Q: What surface of the target does the binder cover?

A: The target is a DUF503 domain-containing protein from Jeotgalibaca, possibly just one domain of it. The binder, a nanobody, covers one face of a helix, the neighboring strand edge and nearby loops. All structures here are computed, and every verdict rests on a predicted interface, not a measured affinity.

Q: These are the sequences, numbered sequentially along each chain, with no antibody scheme.

Target: MAFVTVEISMRLFDSFSLKDKRSIVKSILKKMHNRYNASLAEVGFQEMINQSQLAVAVASQSKLIAQQTVEMIIRDMENLYEVEIYDLSYD

Starting nanobody: DVQLVESGGGVVQPGGSLRLSCVASGYSVGGLYLGWYRQAPGKEREKVAHISFFGATDYADSAKGRFTISRDESKNTVYLQMNSLRPEDTAAYYCRAISLALVKIYWGQGTLVTVSS

Here is the predicted structure of the unmutated complex.
Amino acid sequence: MAFVTVEISMRLFDSFSLKDKRSIVKSILKKMHNRYNASLAEVGFQEMINQSQLAVAVASQSKLIAQQTVEMIIRDMENLYEVEIYDLSYD
Amino acid sequence: DVQLVESGGGVVQPGGSLRLSCVASGYSVGGLYLGWYRQAPGKEREKVAHISFFGATDYADSAKGRFTISRDESKNTVYLQMNSLRPEDTAAYYCRAISLALVKIYWGQGTLVTVSS
């Protein structure tokens, strides 16, 4: 299987309104798509000011490469944004 | 099942050094995305350093140049070497592991670092 899918739950520290939250999430989705050609969408906590759940899918030449790409996405999420990833789920 | 146990915290004077250890059991540290976080009283938990399973490291701005994350697969341990410690480094330090293979995040119980003169 040459793809990885994961749902990532995160806490947002620099969000003080739903407008802020949606702007931050939109930026994350666009940046990870542009950098990694990953498919991302918000799938939970859409009405919460300080939390978001994102679905991430990466297809690559191998499962190992797809897994490495998701690791880079997680790293970039936490390095470029004031967020904390606190849960992962699969399905 | 992965368990993380931190050690190495203590009281140290400003300018001093400490080395924190996080021993993992139930999974190889070479298969984990590992990091150190800290939480000072009354503040949100914040990132300090990360190391990927292929060895890439990242640091918070507050840690760059003073702290070094590393791992030793033979001891199944991740380390945080903390040099030039400052009072603002006083916090509980937590080890976190992300396993993409198990699709799970693991936290240690924390180790307390106090920097005071």

Each trial alters the nanobody and is compared with the best design so far. What does L100I, in CDR3, do?

A: The starting design has no reliable pose, so L100 has no contacts to describe. The change is a predicted gain and is kept. I100 rests against Q67 and V70 on the target helix, where its branched shape may fit better.

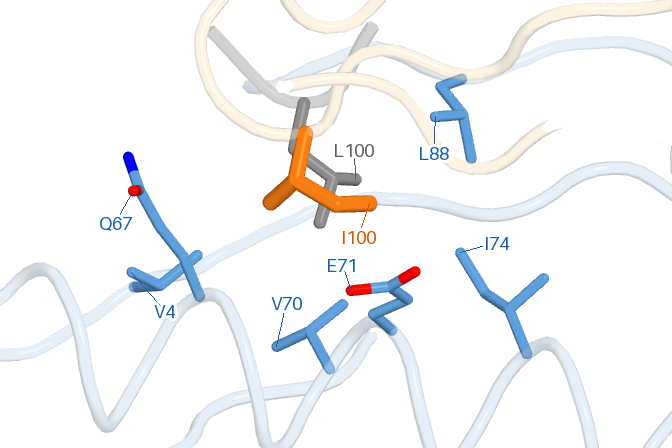
L100I near target Q67 and V70, with the old side chain gray, the new one orange and target residues blue. Only one of the repeated predictions is pictured each time, with dashes for its possible hydrogen bonds; some don't hold up in repeat predictions, and the text doesn't count them.

Q: What about I100K, replacing that contact with target Q67 and V70?

A: It ranks far lower, and the model cannot place the binder with confidence. A charged, flexible lysine probably suits the nonpolar patch around target V70 poorly.

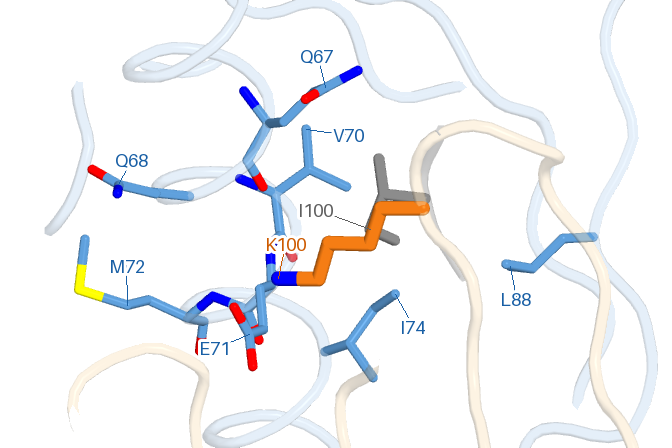
I100K laid onto the earlier design's pose, near target Q67, V70 and I74.

Q: In CDR2, A56 only grazes target R75. How does A56P fare?

A: It is predicted to bind much more tightly and is carried forward. P56 also just brushes R75, but its neighbors shift: binder S52 hydrogen-bonds to target E71, and binder F53 and F54 gain contact with target Q67 and E71, respectively. Binder D58 loses its salt bridge to target R75 and its packing against N79. The benefit may come from loop shape.

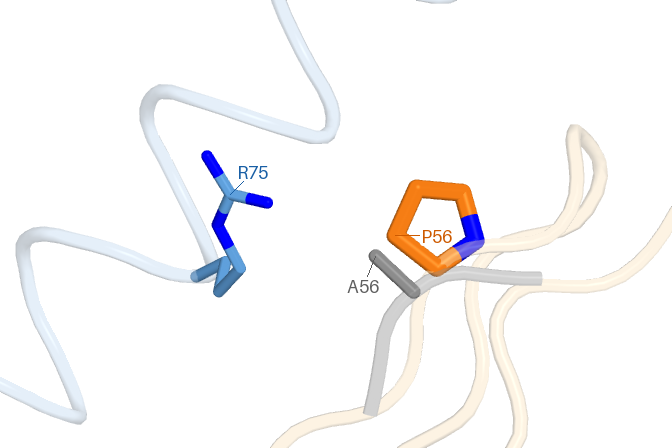
A56P beside target R75.

Q: Binder F54 lies against target Q68, E71 and M72, and R96 in CDR3 forms a salt bridge with target E78. What comes of F54I+R96I?

A: A large predicted loss, with no dependable pose. The pair removes both an aromatic surface and a charge pairing, and this trial cannot separate their effects.

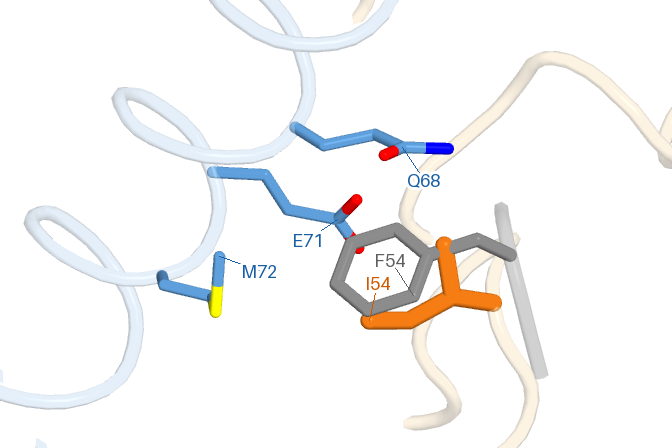
F54I near target Q68, E71 and M72.

Q: F53 covers target L64, Q67, Q68 and E71, and its backbone hydrogen-bonds to E71. And F53S?

A: The calculation favors it, and it stays. S53 keeps the backbone bond and adds a side-chain hydrogen bond to target E71, while binder S52 loses its own. A small hydroxyl seems to serve this glutamate better than a ring does.

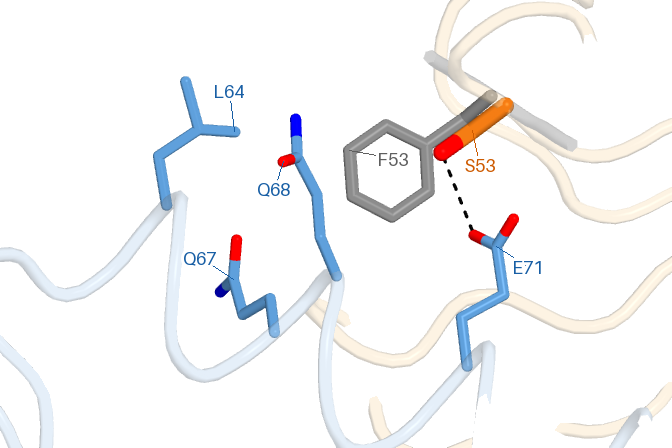
F53S near target L64, Q67, Q68 and E71.

Q: In CDR3, I98 contacts target I74, and S99 skims target L88. What happens with I98L+S99D?

A: The pair scores far below the best design so far. L98 reaches both I74 and L88, while D99 has no lasting contact. A new charge near nonpolar residues may be costly, but neither change is tested alone.

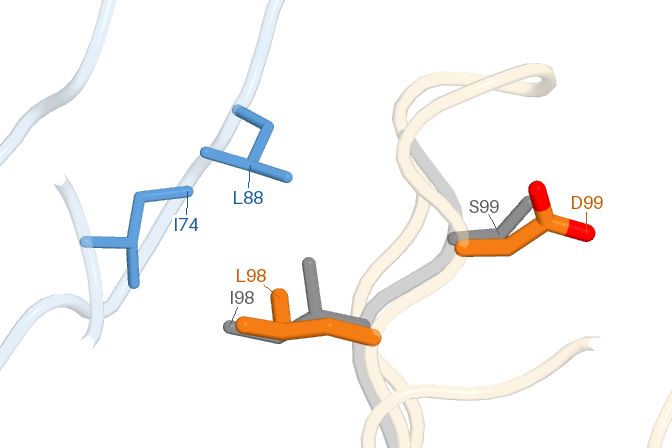
I98L+S99D near target I74 and L88.

Q: P56 now has no stable contact with the target. What does P56G do?

A: The ranking hardly moves, and proline stays. G56 makes no stable contact either. Since flexible glycine does about as well, proline's stiffness is unlikely to explain its earlier gain over alanine, and the contacts leave the cause open.

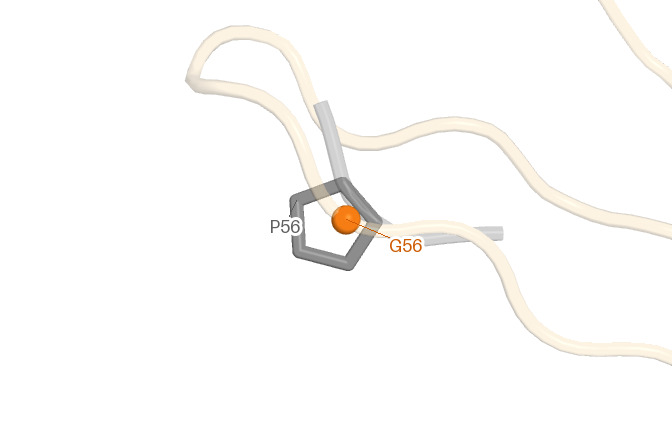
P56G, with no target residue close enough to be drawn.

Q: Y33, in CDR1, spans target E71, I74 and R75, while S99 still skims L88. How about Y33V+S99R?

A: It is strongly disfavored. V33 retains only E71, and R99 finds no steady partner. Binder H50 gains a hydrogen bond to target E78, but binder I100 loses target V70. Thinner coverage of the helix is a plausible cause, though either change could contribute.

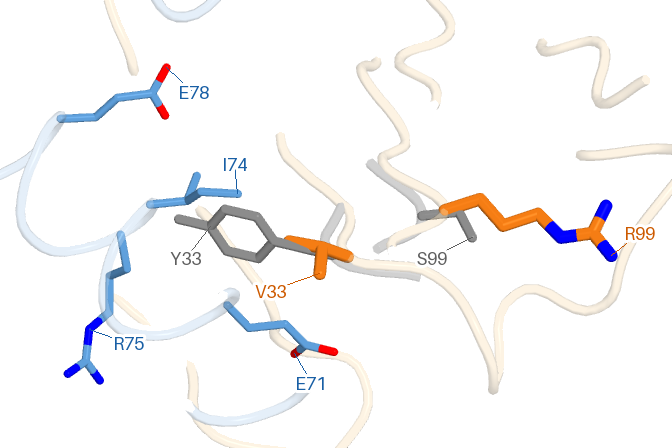
Y33V+S99R near target E71, I74, R75 and E78.

Q: S53 bonds to target E71 through both backbone and side chain. What is the verdict on S53T?

A: It ranks about level, so serine remains. T53 makes both bonds and adds some packing against E71. The shared hydroxyl appears to matter more than the extra methyl.

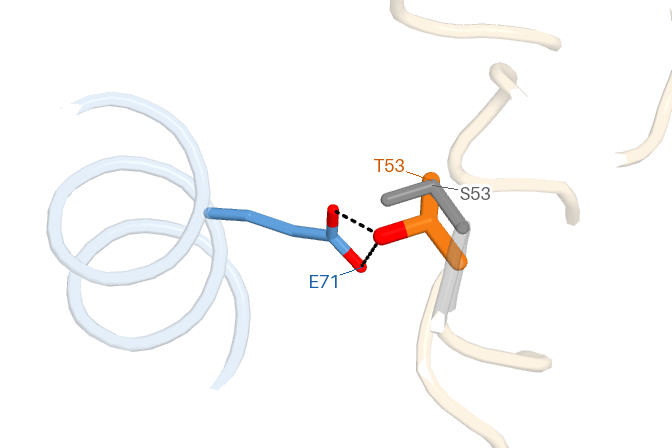
S53T beside target E71.

Q: R96 pairs with target E78, and A101 in CDR3 lightly touches target Q67. Where does R96F+A101H land?

A: Far below the best design so far. F96 holds no contact, H101 only brushes target Q67 and Y90, and binder Y33 loses target I74. The missing salt bridge is a likely cause, although the histidine may share the blame.

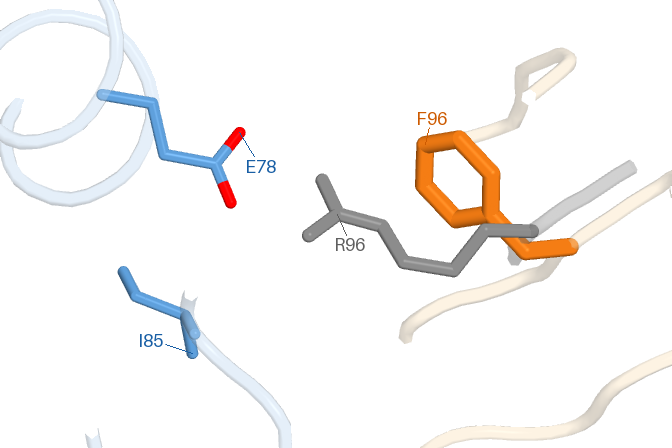
R96F near target E78 and I85.

Q: V103, in CDR3, lies along target L88, S89 and Y90. What about R96A+V103I, which also replaces the partner of target E78?

A: This is predicted to bind more weakly. A96 has no steady contact, while I103 adds target V6 to the valine's partners. Binder Y37 now packs against target E78 and binder H50 hydrogen-bonds to it, but these additions apparently do not make up for the salt bridge.

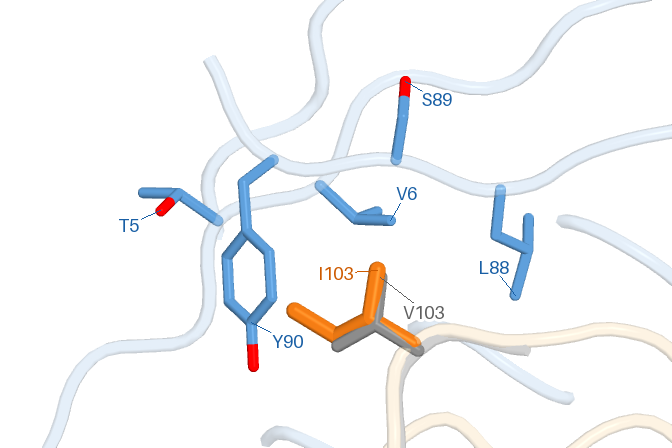
V103I near target V6, L88, S89 and Y90.

Q: D58, in CDR2, rests on target R75 and hydrogen-bonds to target N79. What does D58K bring?

A: A large predicted loss. K58 merely leans on N79, without the hydrogen bond or the R75 contact. Its positive charge is probably repelled by that arginine.

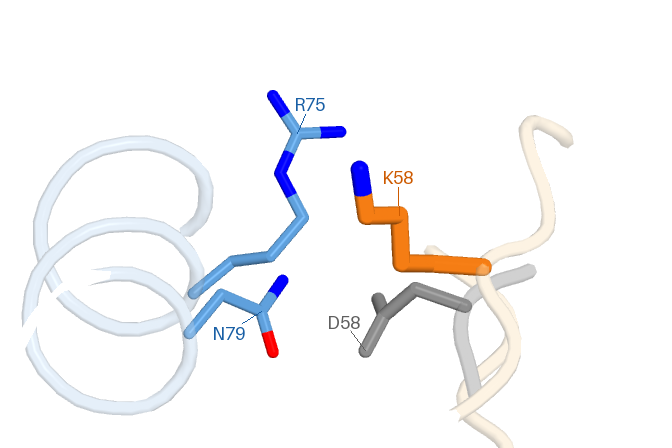
D58K near target R75 and N79.

Q: With F54 against target Q68, E71 and M72, and A101 grazing Q67, how does F54I+A101E do?

A: It ranks higher, and both changes are kept. I54 touches only Q68, and E101 still just grazes Q67. Binder S52 regains its bond to target E71, while binder E44 loses target F13. These contacts do not clearly explain the gain, and neither change can be credited alone. Isoleucine is evidently tolerated here, which points to R96I in the earlier F54I+R96I loss.

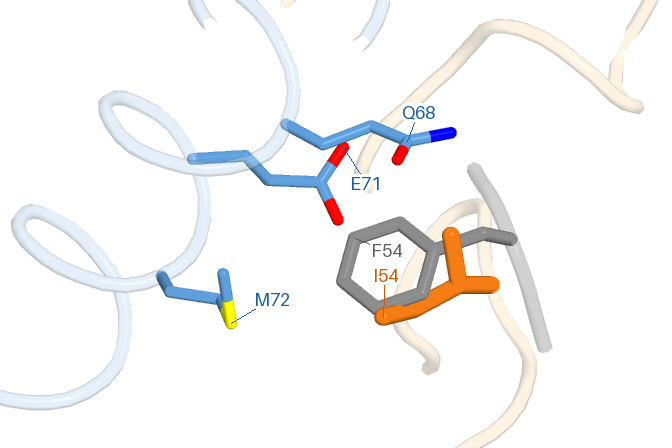
F54I beside target Q68, E71 and M72.

Q: I54 touches target Q68, and V103 touches target L88, S89 and Y90. What about I54V+V103I?

A: There is no clear predicted difference, and the pair is not adopted. V54 keeps Q68, and I103 again adds target V6. Both sites seem to accept either branched residue, unless two effects cancel.

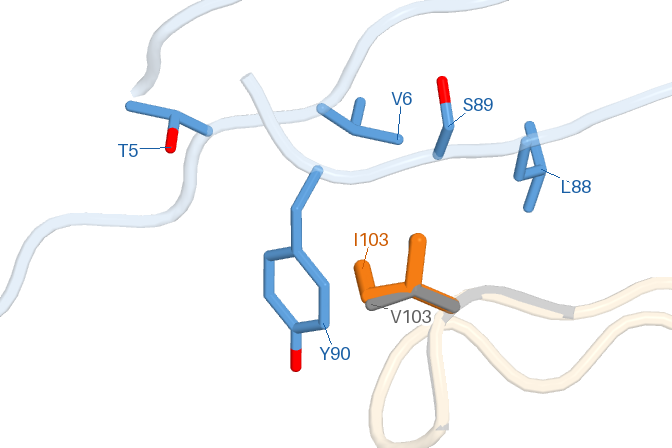
V103I beside target V6, L88, S89 and Y90.

Q: R96 bridges to target E78, and I100 now covers target Q67, V70 and E71. What follows from R96K+I100A?

A: The calculation strongly disfavors it and finds no trustworthy pose. Lysine keeps the charge but lacks arginine's broad hydrogen-bonding group, and alanine offers little packing surface. Either could be responsible.

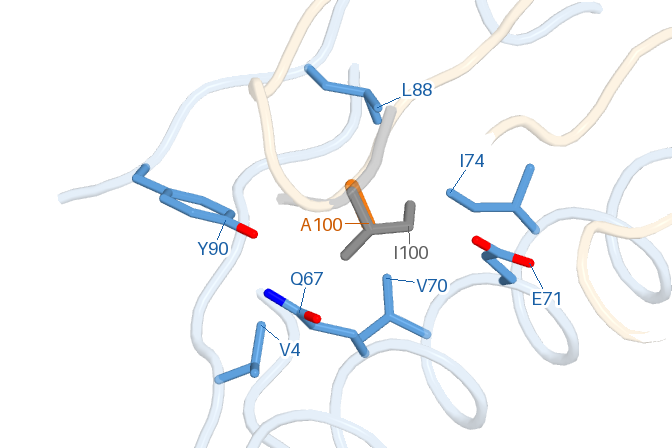
I100A near target Q67, V70 and E71.

Q: And Y33V by itself, where the tyrosine spans target E71, I74 and R75?

A: It scores far lower. V33 again reaches only E71, and binder S52 and I100 both lose their contacts with that glutamate. Binder E44, H50 and R96 gain contacts with target F13, E78 and the I85 backbone, respectively. Valine looks too short to span the helix face, which could account for the earlier Y33V+S99R loss too.

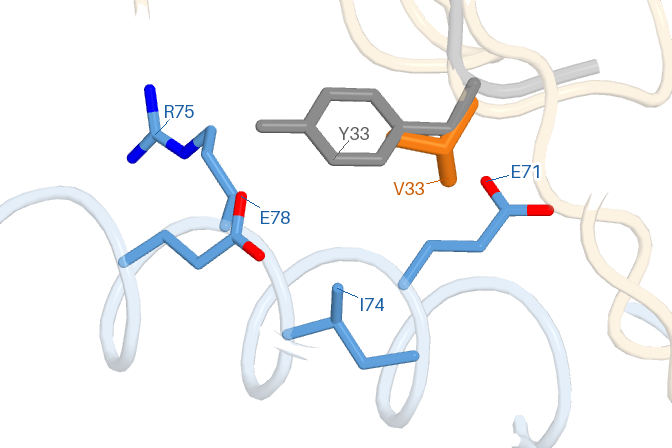
Y33V near target E71, I74 and R75.

Q: D58 now forms a salt bridge with target R75, besides bonding to and packing against N79. How does D58Q compare?

A: It is predicted to bind more weakly. Q58 keeps both N79 contacts but loses R75, while binder E44 picks up target F13. With neutral glutamine behind and lysine far behind, the negative charge appears to be what counts.

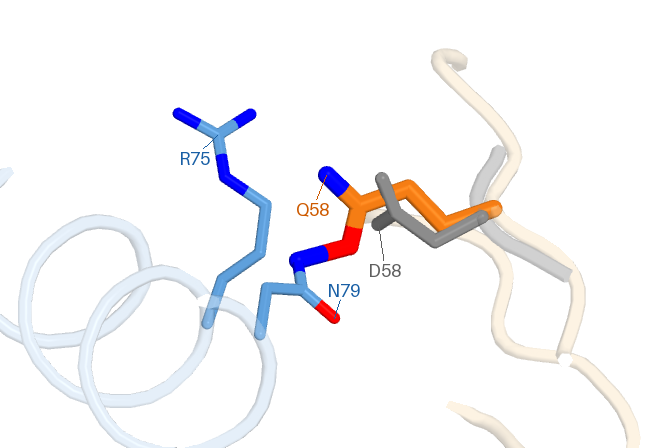
D58Q beside target R75 and N79.

Q: Y33 lies across target E71, I74 and R75, and T57 in CDR2 scarcely meets R75. What does Y33R+T57I do?

A: It scores above the best design so far, and both changes carry forward. R33 keeps E71 and R75, gives up I74 and forms a salt bridge with target E78. I57 still scarcely meets R75. Binder P56 settles against target R75 and binder E44 against F13, while binder S52 loses its E71 bond. Arginine's reach and charge offer a plausible explanation, but T57I may contribute.

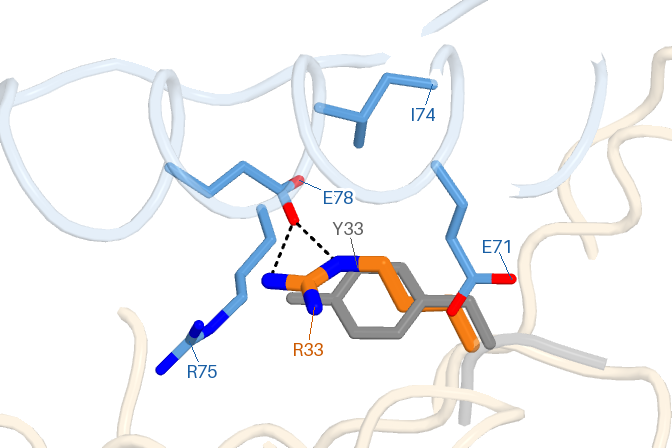
Y33R near target E71, I74, R75 and E78.

Q: D58 pairs with target R75 and packs against it and N79, while R96 pairs with target E78. What about D58Q+R96K?

A: It ranks much lower, and the pose becomes uncertain. D58Q was already a predicted loss alone, and lysine at 96 may add to it.

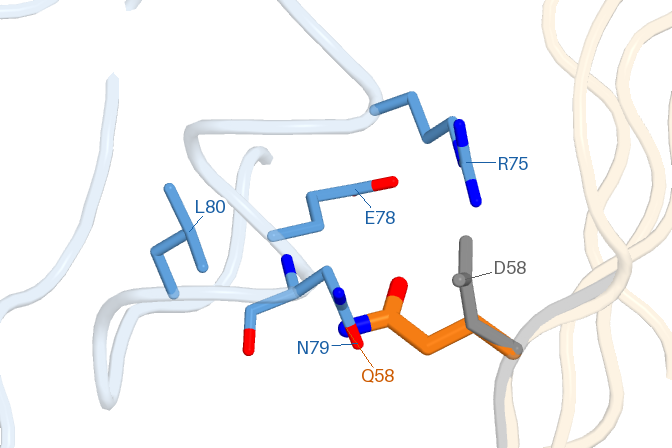
D58Q laid onto the earlier design's pose, near target R75, E78 and N79.

Q: Which design is best overall?

A: The one carrying Y33R+F53S+I54 in place of F54, along with A56P+T57I+L100I+A101E. It ranks far above the start and has a confidently predicted interface.

Final nanobody: DVQLVESGGGVVQPGGSLRLSCVASGYSVGGLRLGWYRQAPGKEREKVAHISSIGPIDYADSAKGRFTISRDESKNTVYLQMNSLRPEDTAAYYCRAISIELVKIYWGQGTLVTVSS

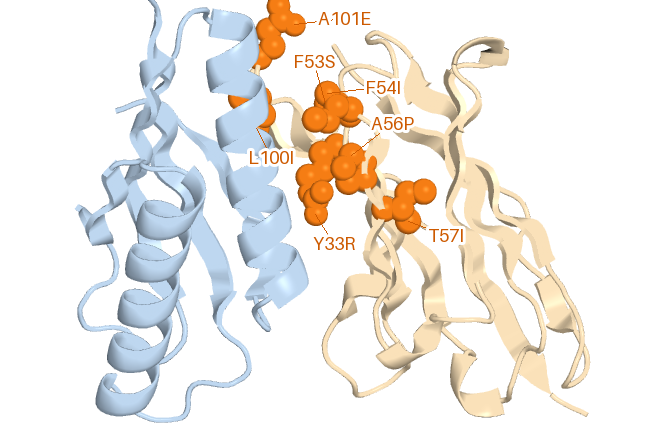
The final complex, with the target pale blue, the binder pale orange and side chains that differ from the start as orange spheres.

Q: What does this target want from a binder?

A: The predictions favor matching the charges along its helix. Binder R33 and R96 pair with target E78, binder D58 pairs with target R75, and a serine or threonine at binder position 53 bonds to target E71. Nonpolar side chains do the rest: binder I100 sits by target V70, and binder V103 and I105 line the strand edge from I85 to Y90.

The framework also takes part, though no trial changes it. Binder Y37 bonds to target E78, K47 to the backbone of target E78 and Y81, and R45 pairs with target E84, while binder E44 rests on target F13.

The predictions disfavor a short valine at binder position 33, lysine at 100, and lysine or glutamine at 58. Every variant replacing R96 or charging position 99 also ranks lower, though always alongside another change. Modest swaps at 54 and 103, or glycine for proline at 56, make little predicted difference.